# Mutating a nanobody against ribosomal protein bL17

The target is bacterial large ribosomal subunit protein bL17.

Target sequence: MNHRKSYRKLGRRSDHRLAMMKNMTISLINAEQIETTVTRAKELRKFVERMITLGKKYNLANDDKAKAVHIYRQVFAFLRNEEATAKVCKEIAPRYTERNGGYTRIIKTDVRRGDSAELAIIELV

Starting nanobody, numbered sequentially along the chain: QVQLVESGGGLVQAGGSLRLSCAASGSIKRAFLMGWYRQAPGKQRELVAAILGKRLIFYADSVKGRFTLSRDNAKNTVYLQMNSLKPEDTAVYYCNVFGNGEYWGQGTQVTVSS

Modelled complex:
């Protein structure tokens, strides 16, 4: 029983979950609102709010070209999506110039009967 | 693997021009950033110019208006046109590509004599 947690199984599940989180982060950036479970929404909040924070730093570094390039690379390194990277840095982040954190809202909607998972909408504020 | 080959360096008189090129072997389908950095003796490597995505271009203040970065996607090549060269532009110039990974060229020497 205890040997079912082989490195290959754990590594494979962890890679798939990270890929899912990256894809969901892109979806939230593009749609600005998505539905998922409360657990996933709380985890997704961490990623998307980090991306928005980097986007704010990108805009603050405007006179420091090397820093701006570096930050834009950091956003792309996570998202691996050119369109979402541009949207975070050029469109979304400027909305939050006067705000430090709290860029998302999670609204509980329903409970999925099969596994009792709580459903939620996560959106940009 | 992506391999980067720089060319176009050399010795030039102050006020002269050089055109650097950086050709990537293989596919650059996932190249997000392409650009040039330089390192003068005793100094840290510094950004010269970079193109991010389709059209976002940054230039270091020291080269703005004198250097022009361009990209030819059909040839998988980035170019740096260097005009009005100054002795302080003397450095080893490195091509940099960022996409699926980060890749650096071997460097090409640019020497500007007064």
């Amino acid at each position: 029983m205890n040997h079912r947690k082989s490195y290959r199984k754990l590594g494979r599940r962890s890679d798939h979950r990270l890929a899912m989180m990256k894809n969901m982060t892109i979806s939230l950036i593009n749609a600005e609102q998505i539905e998922t479970t409360v657990t996933r929404a709380k985890e997704l909040r961490k990623f998307v709010e980090r991306m928005i924070t980097l986007g704010k730093k990108y805009n603050l570094a405007n006179d420091d070209k090397a820093k701006a390039v570096h930050i834009y690379r950091q956003v792309f390194a996570f998202l691996r999506n050119e369109e979402a990277t541009a949207k975070v840095c050029k469109e979304i982040a400027p909305r939050y110039t006067e705000r430090n954190g709290g860029y998302t809202r999670i609204i509980k909607t329903d409970v999925r009967r099969g596994d009792s998972a709580e459903l939620a909408i996560i959106e940009l504020v | 693997q992506v391999q980067l080959v720089e060319s176009g360096g050399g010795l030039v008189q102050a006020g002269g021009s050089l055109r650097l090129s950086c050709a990537a072997s293989g596919s650059i389908k996932r190249a997000f950033l392409m650009g040039w950095y330089r390192q003068a003796p005793g100094k840290q490597r510094e950004l010269v110019a970079a193109i991010l995505g389709k059209r976002l271009i940054f230039y270091a203040d020291s080269v703005k208006g004198r250097f022009t970065l361009s990209r030819d996607n059909a040839k998988n090549t980035v170019y740096l046109q260097m005009n009005s060269l100054k002795p302080e532009d003397t450095a080893v110039y490195y091509c940099n590509v960022f996409g699926n990974g980060e890749y650096w060229g071997q460097g090409t020497q640019v020497t500007v004599s007064s």

All structures and binding effects here are computed, not measured, and await experimental confirmation.

## Step 1: F32K/F98V/N100Y

With F32K/F98V/N100Y in place, predicted binding is far weaker than for the starting design, which remains the reference, the best design so far. In that reference, binder Phe32 lies against target Tyr72, Phe76 and Glu82, and binder Phe98 against target Arg73, Phe76 and Ala77. The variant cannot be placed reliably, perhaps because both rings bordering target Phe76 disappear together.

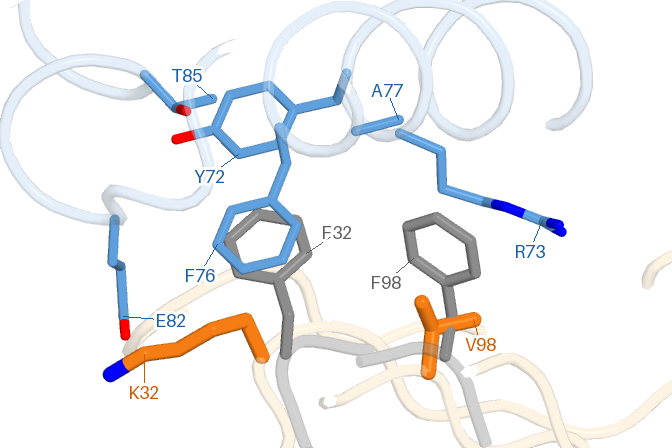
F32K and F98V overlaid on the reference pose near target Tyr72, Arg73 and Phe76, with old side chains gray, new ones orange and target residues blue. Each close-up shows one of several predicted models, with close polar atoms joined by dashes; a bond that most other predictions lack is treated as absent in the text.

## Step 2: A50W/L56I/E102D

Here is what A50W/L56I/E102D does: it sharply lowers predicted affinity, leaving the binding geometry uncertain. Binder Ala50 grazes target Val69, where tryptophan may not fit. Shortening binder Glu102 could also strain its salt bridge to target Arg73.

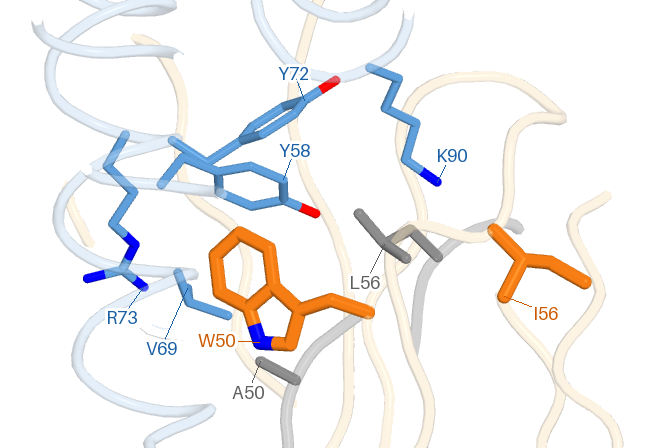
L56I and A50W near target Val69, Tyr72 and Lys90.

## Step 3: G53Q/N100L/E102S

In the presence of G53Q/N100L/E102S, modelled binding appears greatly diminished, and no dependable complex emerges. Binder Gly53 and Asn100 only brush target Glu82 and Arg80, respectively. Serine cannot reproduce the salt bridge from binder Glu102 to target Arg73, which is one plausible cost.

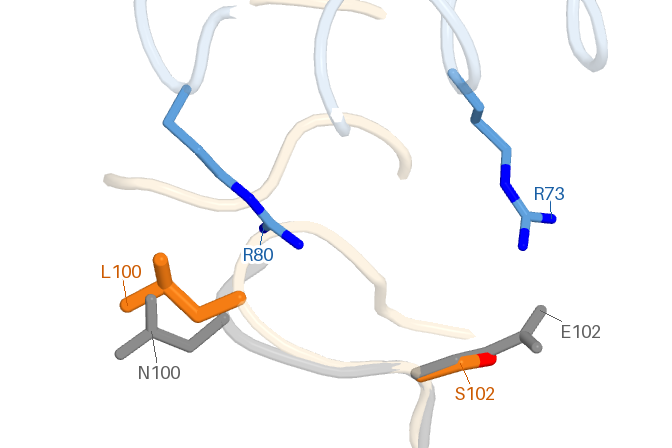
E102S and N100L overlaid on the reference pose beside target Arg73 and Arg80.

## Step 4: L52F/G53L/L56Q/Y59V

L52F/G53L/L56Q/Y59V in the binder is predicted to weaken binding severely. Binder Leu52 and Leu56 both rest on target Tyr72, and Leu52 also meets target Val69. A bulkier ring and a polar amide may disrupt this hydrophobic cluster, though the variant's own contacts are unresolved.

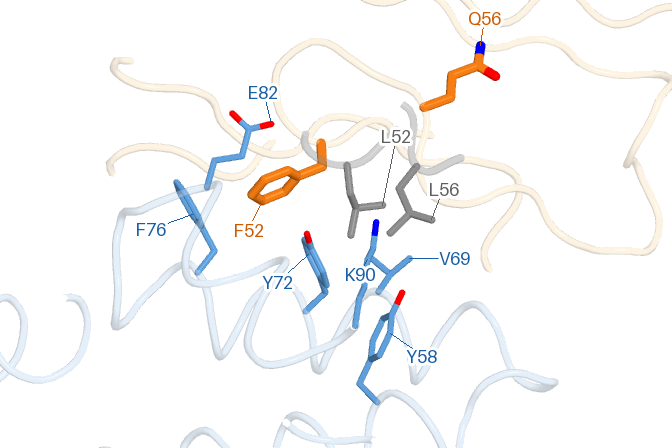
L52F and L56Q beside target Val69, Tyr72 and Phe76.

## Step 5: L56I/F58L/Y59F/N100E

Per the model, L56I/F58L/Y59F/N100E probably boosts affinity, and this variant replaces the starting design as the reference. Binder Ile56 keeps target Tyr72 and adds Lys90, whose long side chain offers a nonpolar surface. Binder Leu58 retains target Lys65 but gives up the old ring's packing against target Tyr58, Ala68 and Val69.

Binder positions 59 and 100 remain marginal. Elsewhere, binder Leu33 gains target Phe76, binder Asn96 gains a hydrogen bond to target Arg73, and binder Phe32 loses target Tyr72. The benefit may therefore lie in how the whole interface settles.

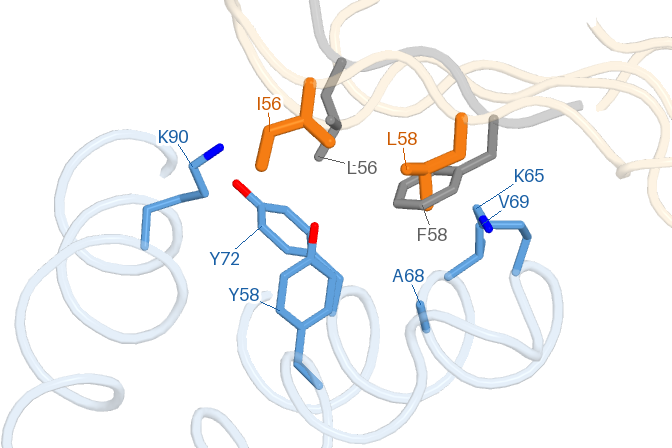
F58L and L56I with target Tyr58, Lys65, Tyr72 and Lys90.

## Step 6: R30N/F32V/F98E

After R30N/F32V/F98E, predicted affinity is much lower. Binder Val32 engages target Tyr72 and Phe76, and binder Glu98 forms a salt bridge with target Arg73. However, the bridge from binder Arg30 to target Glu82 disappears, as does the packing of binder Phe98 against target Phe76 and Ala77. The new contacts apparently do not repay these losses.

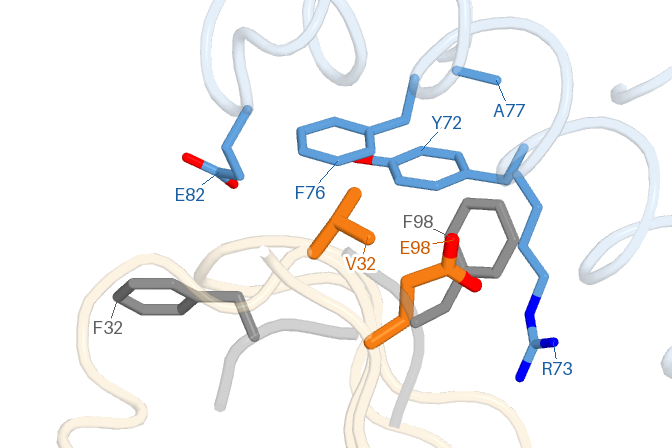
F98E and F32V near target Tyr72, Arg73 and Phe76.

## Step 7: L52I/I56T/L58Y

With L52I/I56T/L58Y in place, computed binding is far weaker than for the reference, with no trustworthy arrangement of the partners. Both binder side chains at 52 and 56 change shape against target Tyr72, and threonine adds polarity there. Either could disturb packing, as could the tyrosine beside target Lys65.

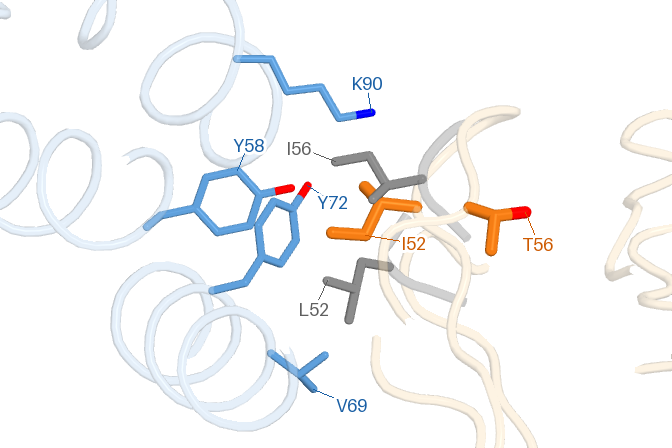
L52I and I56T beside target Val69, Tyr72 and Lys90.

## Step 8: L33T/F98E

The effect of L33T/F98E is to lower predicted affinity. Binder position 33 exchanges packing against target Tyr72 and Phe76 for a hydrogen bond to target Arg73. Binder Glu98 again pairs with that arginine while losing target Phe76 and Ala77. Although binder Phe32 regains target Tyr72, the trade may sacrifice too much nonpolar contact.

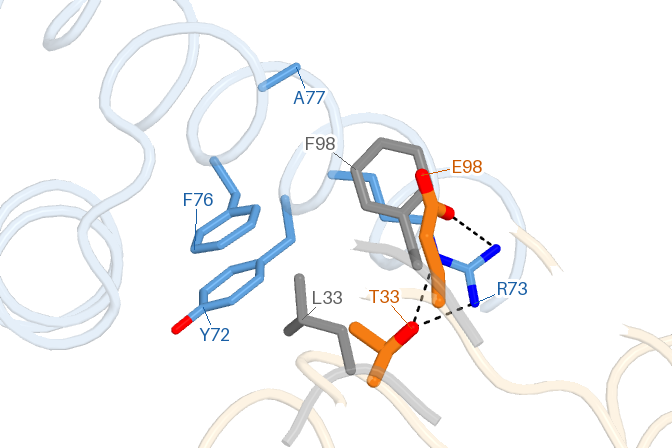
F98E and L33T with target Tyr72, Arg73, Phe76 and Ala77.

## Step 9: F32V/L33T/F59Y

In the presence of F32V/L33T/F59Y, modelled binding appears enhanced, and the variant becomes the reference. Where binder Phe32 leans on target Glu82, Val32 meets target Tyr72 and Phe76, more natural partners for a hydrocarbon side chain. Binder Thr33, with both a methyl and a hydroxyl, touches target Val69 and hydrogen-bonds to Arg73. The restored binder Tyr59 stays peripheral.

Binder Leu52 gains target Tyr58, while binder Phe98 releases target Phe76 and Ala77, and binder Gly99 loses its backbone hydrogen bond to target Arg80. F32V and L33T each accompany F98E in an earlier losing variant, which casts suspicion on the glutamate. Since Phe98 here loses the same packing in an improved design, the cost of partly burying a charge may better explain those setbacks.

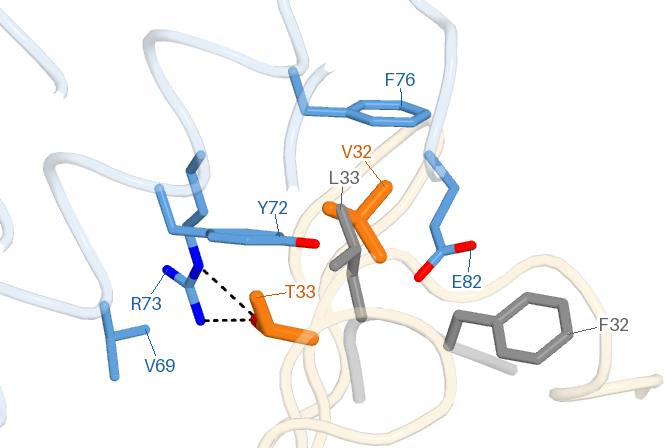
L33T and F32V among target Val69, Tyr72, Arg73 and Phe76.

## Step 10: T33N/L58I/N96S

T33N/L58I/N96S in the binder is expected to weaken binding greatly, and its placement is uncertain. Binder Thr33 and Asn96 both hydrogen-bond to target Arg73. Their replacements remain polar but differ in reach, which may spoil these directional bonds.

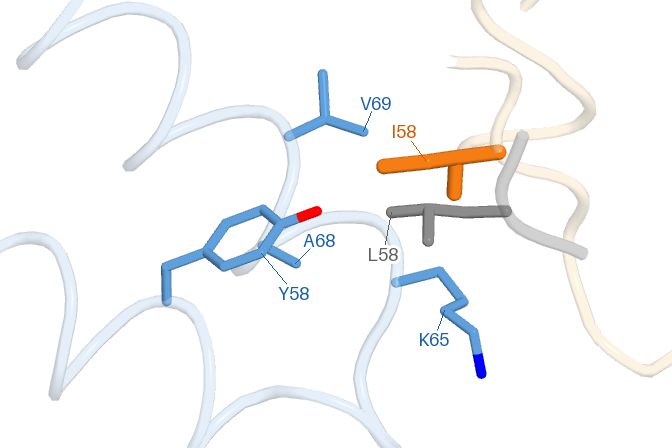
L58I beside target Tyr58, Lys65, Ala68 and Val69.

## Step 11: G53L/R55G/I56L/Y59M

Per the model, G53L/R55G/I56L/Y59M probably lowers affinity by a wide margin, with no reliable complex to inspect. It removes binder Arg55, the salt-bridge partner of target Glu83, and reshapes binder Ile56 against target Tyr72 and Lys90. Replacing binder Gly53 may also crowd the interface or restrict the CDR2 loop.

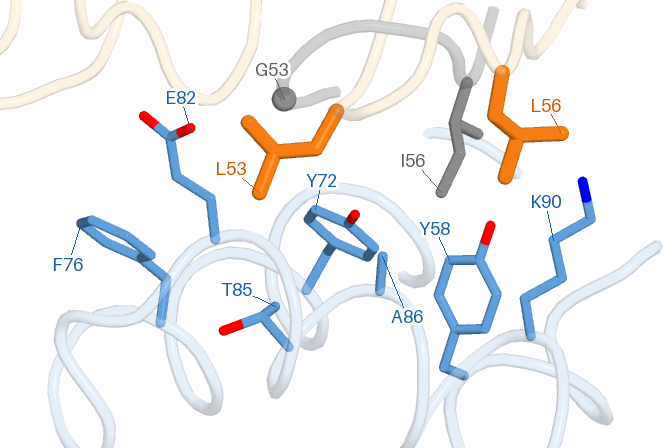
G53L and I56L near target Tyr72, Glu82 and Lys90.

## Step 12: A50G/K54R/L58I/N96F

After A50G/K54R/L58I/N96F, computed affinity is far lower and the orientation is unsettled. Phenylalanine cannot supply the hydrogen bond from binder Asn96 to target Arg73. The contact between binder Lys54 and target Glu82 may also suffer, but these effects cannot be separated.

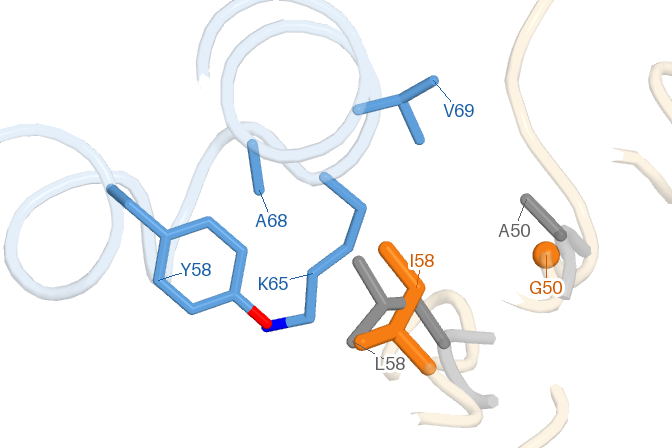
L58I and A50G with target Tyr58, Lys65 and Val69.

## Step 13: V32I/I57L/F98D

With V32I/I57L/F98D in place, predicted binding is much weaker than for the reference, and the new contacts cannot be assigned. Binder Ile57 has no persistent partner to lose. Likelier causes are extra bulk at binder position 32, against target Tyr72 and Phe76, or another carboxylate replacing the ring beside target Arg73.

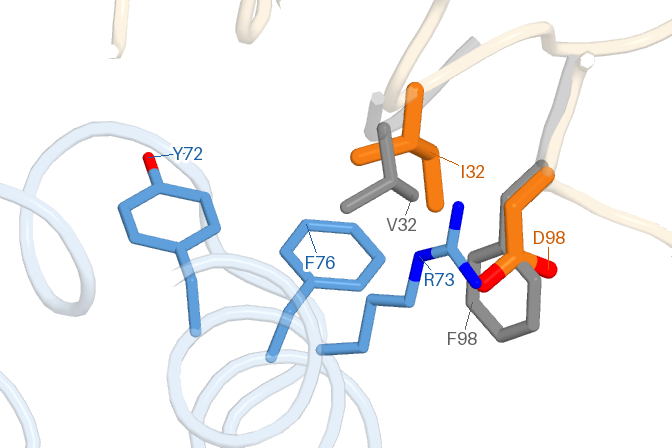
V32I and F98D overlaid on the reference pose near target Tyr72, Arg73 and Phe76.

## Step 14: V32T/L52A/L58F

Here is what V32T/L52A/L58F does: it steeply lowers predicted affinity and shifts the binder on the target. Binder Thr32 only skims target Phe76. Binder Ala52 meets that ring instead of target Tyr58, Val69 and Tyr72, while binder Phe58 contacts target Lys65 and Val69. Binder Ile57 takes over from Ile56 at target Tyr72, but the rearrangement seems a poor substitute for the original hydrophobic cluster.

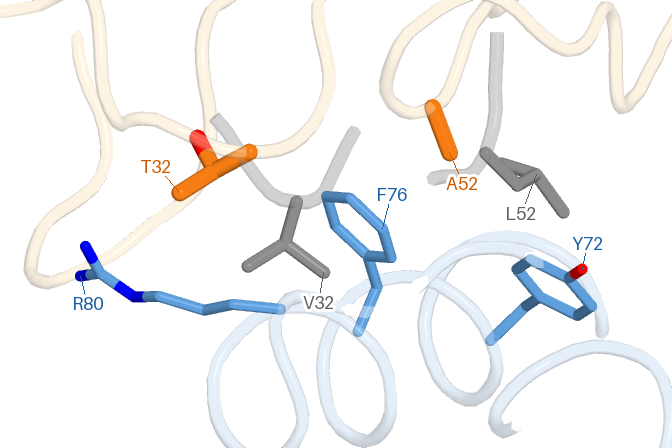
L52A and V32T near target Tyr72, Phe76 and Arg80, with the old binder overlaid on the new pose.

## Step 15: R55D/G99L

In the presence of R55D/G99L, modelled binding appears enhanced, and both mutations enter the reference. Reversing the charge at binder position 55 switches its salt bridge from target Glu83 to target Lys90. Binder Lys54 pairs with target Glu83 in this design, so adjacent loop residues complement opposite charges, a plausible source of the gain. Binder Ile56 loses target Tyr72. Binder position 99 makes no lasting contact before or after, so contacts do not explain any contribution from it.

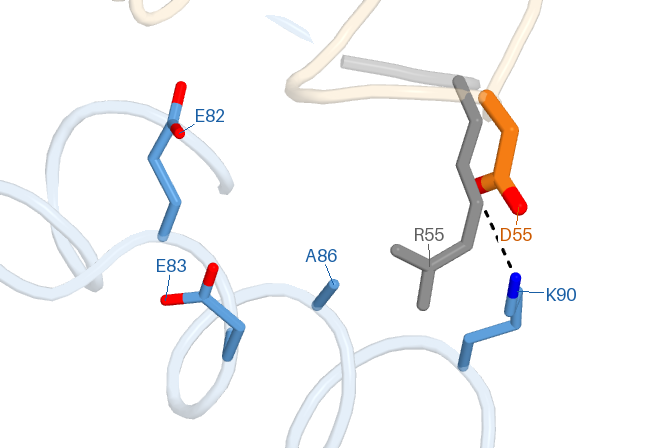
R55D with target Glu82, Glu83 and Lys90.

## Step 16: V32Y/G53F/L58I/Y59D

V32Y/G53F/L58I/Y59D in the binder is predicted to weaken binding drastically, leaving no well-defined complex. Binder Val32 and Gly53 both lie near target Tyr72, so two added rings could overcrowd that region. The other mutations alter the surface facing target Lys65.

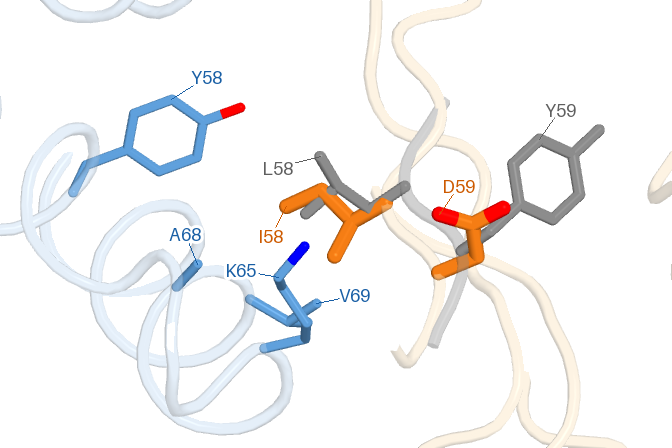
L58I and Y59D near target Tyr58, Lys65 and Val69.

## Step 17: N96W/F98Q

Per the model, N96W/F98Q probably lowers affinity greatly, so the reference stands. Binder Trp96 lies against target Val69 and Arg73, and binder Gln98 touches target Phe76 and hydrogen-bonds to the Arg73 backbone. That arginine gains a hydrogen bond from binder Tyr37 but loses those from binder Asn96 and Thr33, while binder Val32 loses target Tyr72. The original network appears to be worth more than its replacement.

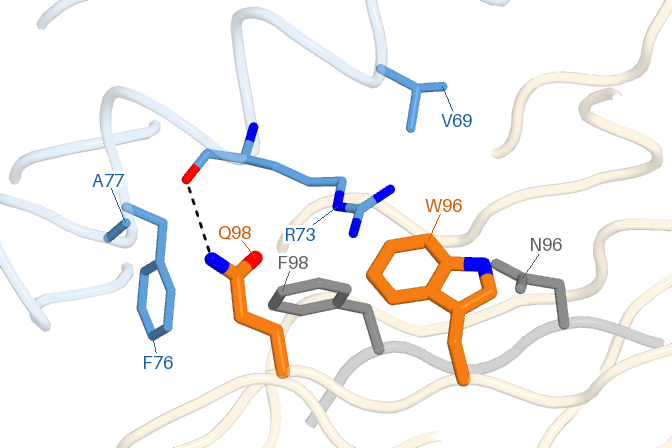
F98Q and N96W beside target Val69, Arg73 and Phe76.

## The resulting design: F32V/L33T/R55D/L56I/F58L/G99L/N100E

The best design, from step 15, also carries forward steps 5 and 9 and is predicted to bind far better than the start.

Final sequence: QVQLVESGGGLVQAGGSLRLSCAASGSIKRAVTMGWYRQAPGKQRELVAAILGKDIILYADSVKGRFTLSRDNAKNTVYLQMNSLKPEDTAVYYCNVFLEGEYWGQGTQVTVSS

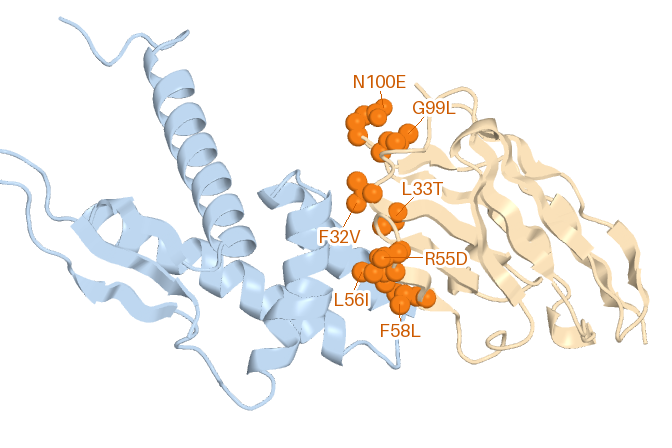
The whole final complex, with the target pale blue, the binder pale orange and side chains that differ from the start as orange spheres.

## What this target wants from a binder

The predictions favor modest aliphatic side chains on the target's helical face. Binder Val32 covers target Tyr72 and Phe76, and binder Leu52 covers target Tyr58, Val69 and Tyr72. Binder Leu47 and Leu58 meet target Lys65, and binder Ile56 meets target Lys90.

Around target Arg73, they favor hydrogen bonds from binder Thr33 and Asn96, the ring of Phe98 and the charge of Glu102. Binder Lys54, Asp55 and Asp61 complement target Glu83, Lys90 and Lys65, respectively, although Asp61 also sits near the like-charged target Asp63.

The predictions disfavor designs that enlarge binder Gly53, put isoleucine at 58, or replace Leu52, Asn96, Phe98 or Glu102. Because the mutations come in groups, these position-specific warnings remain inferences. A new salt bridge or hydrogen bond is best judged against what it displaces.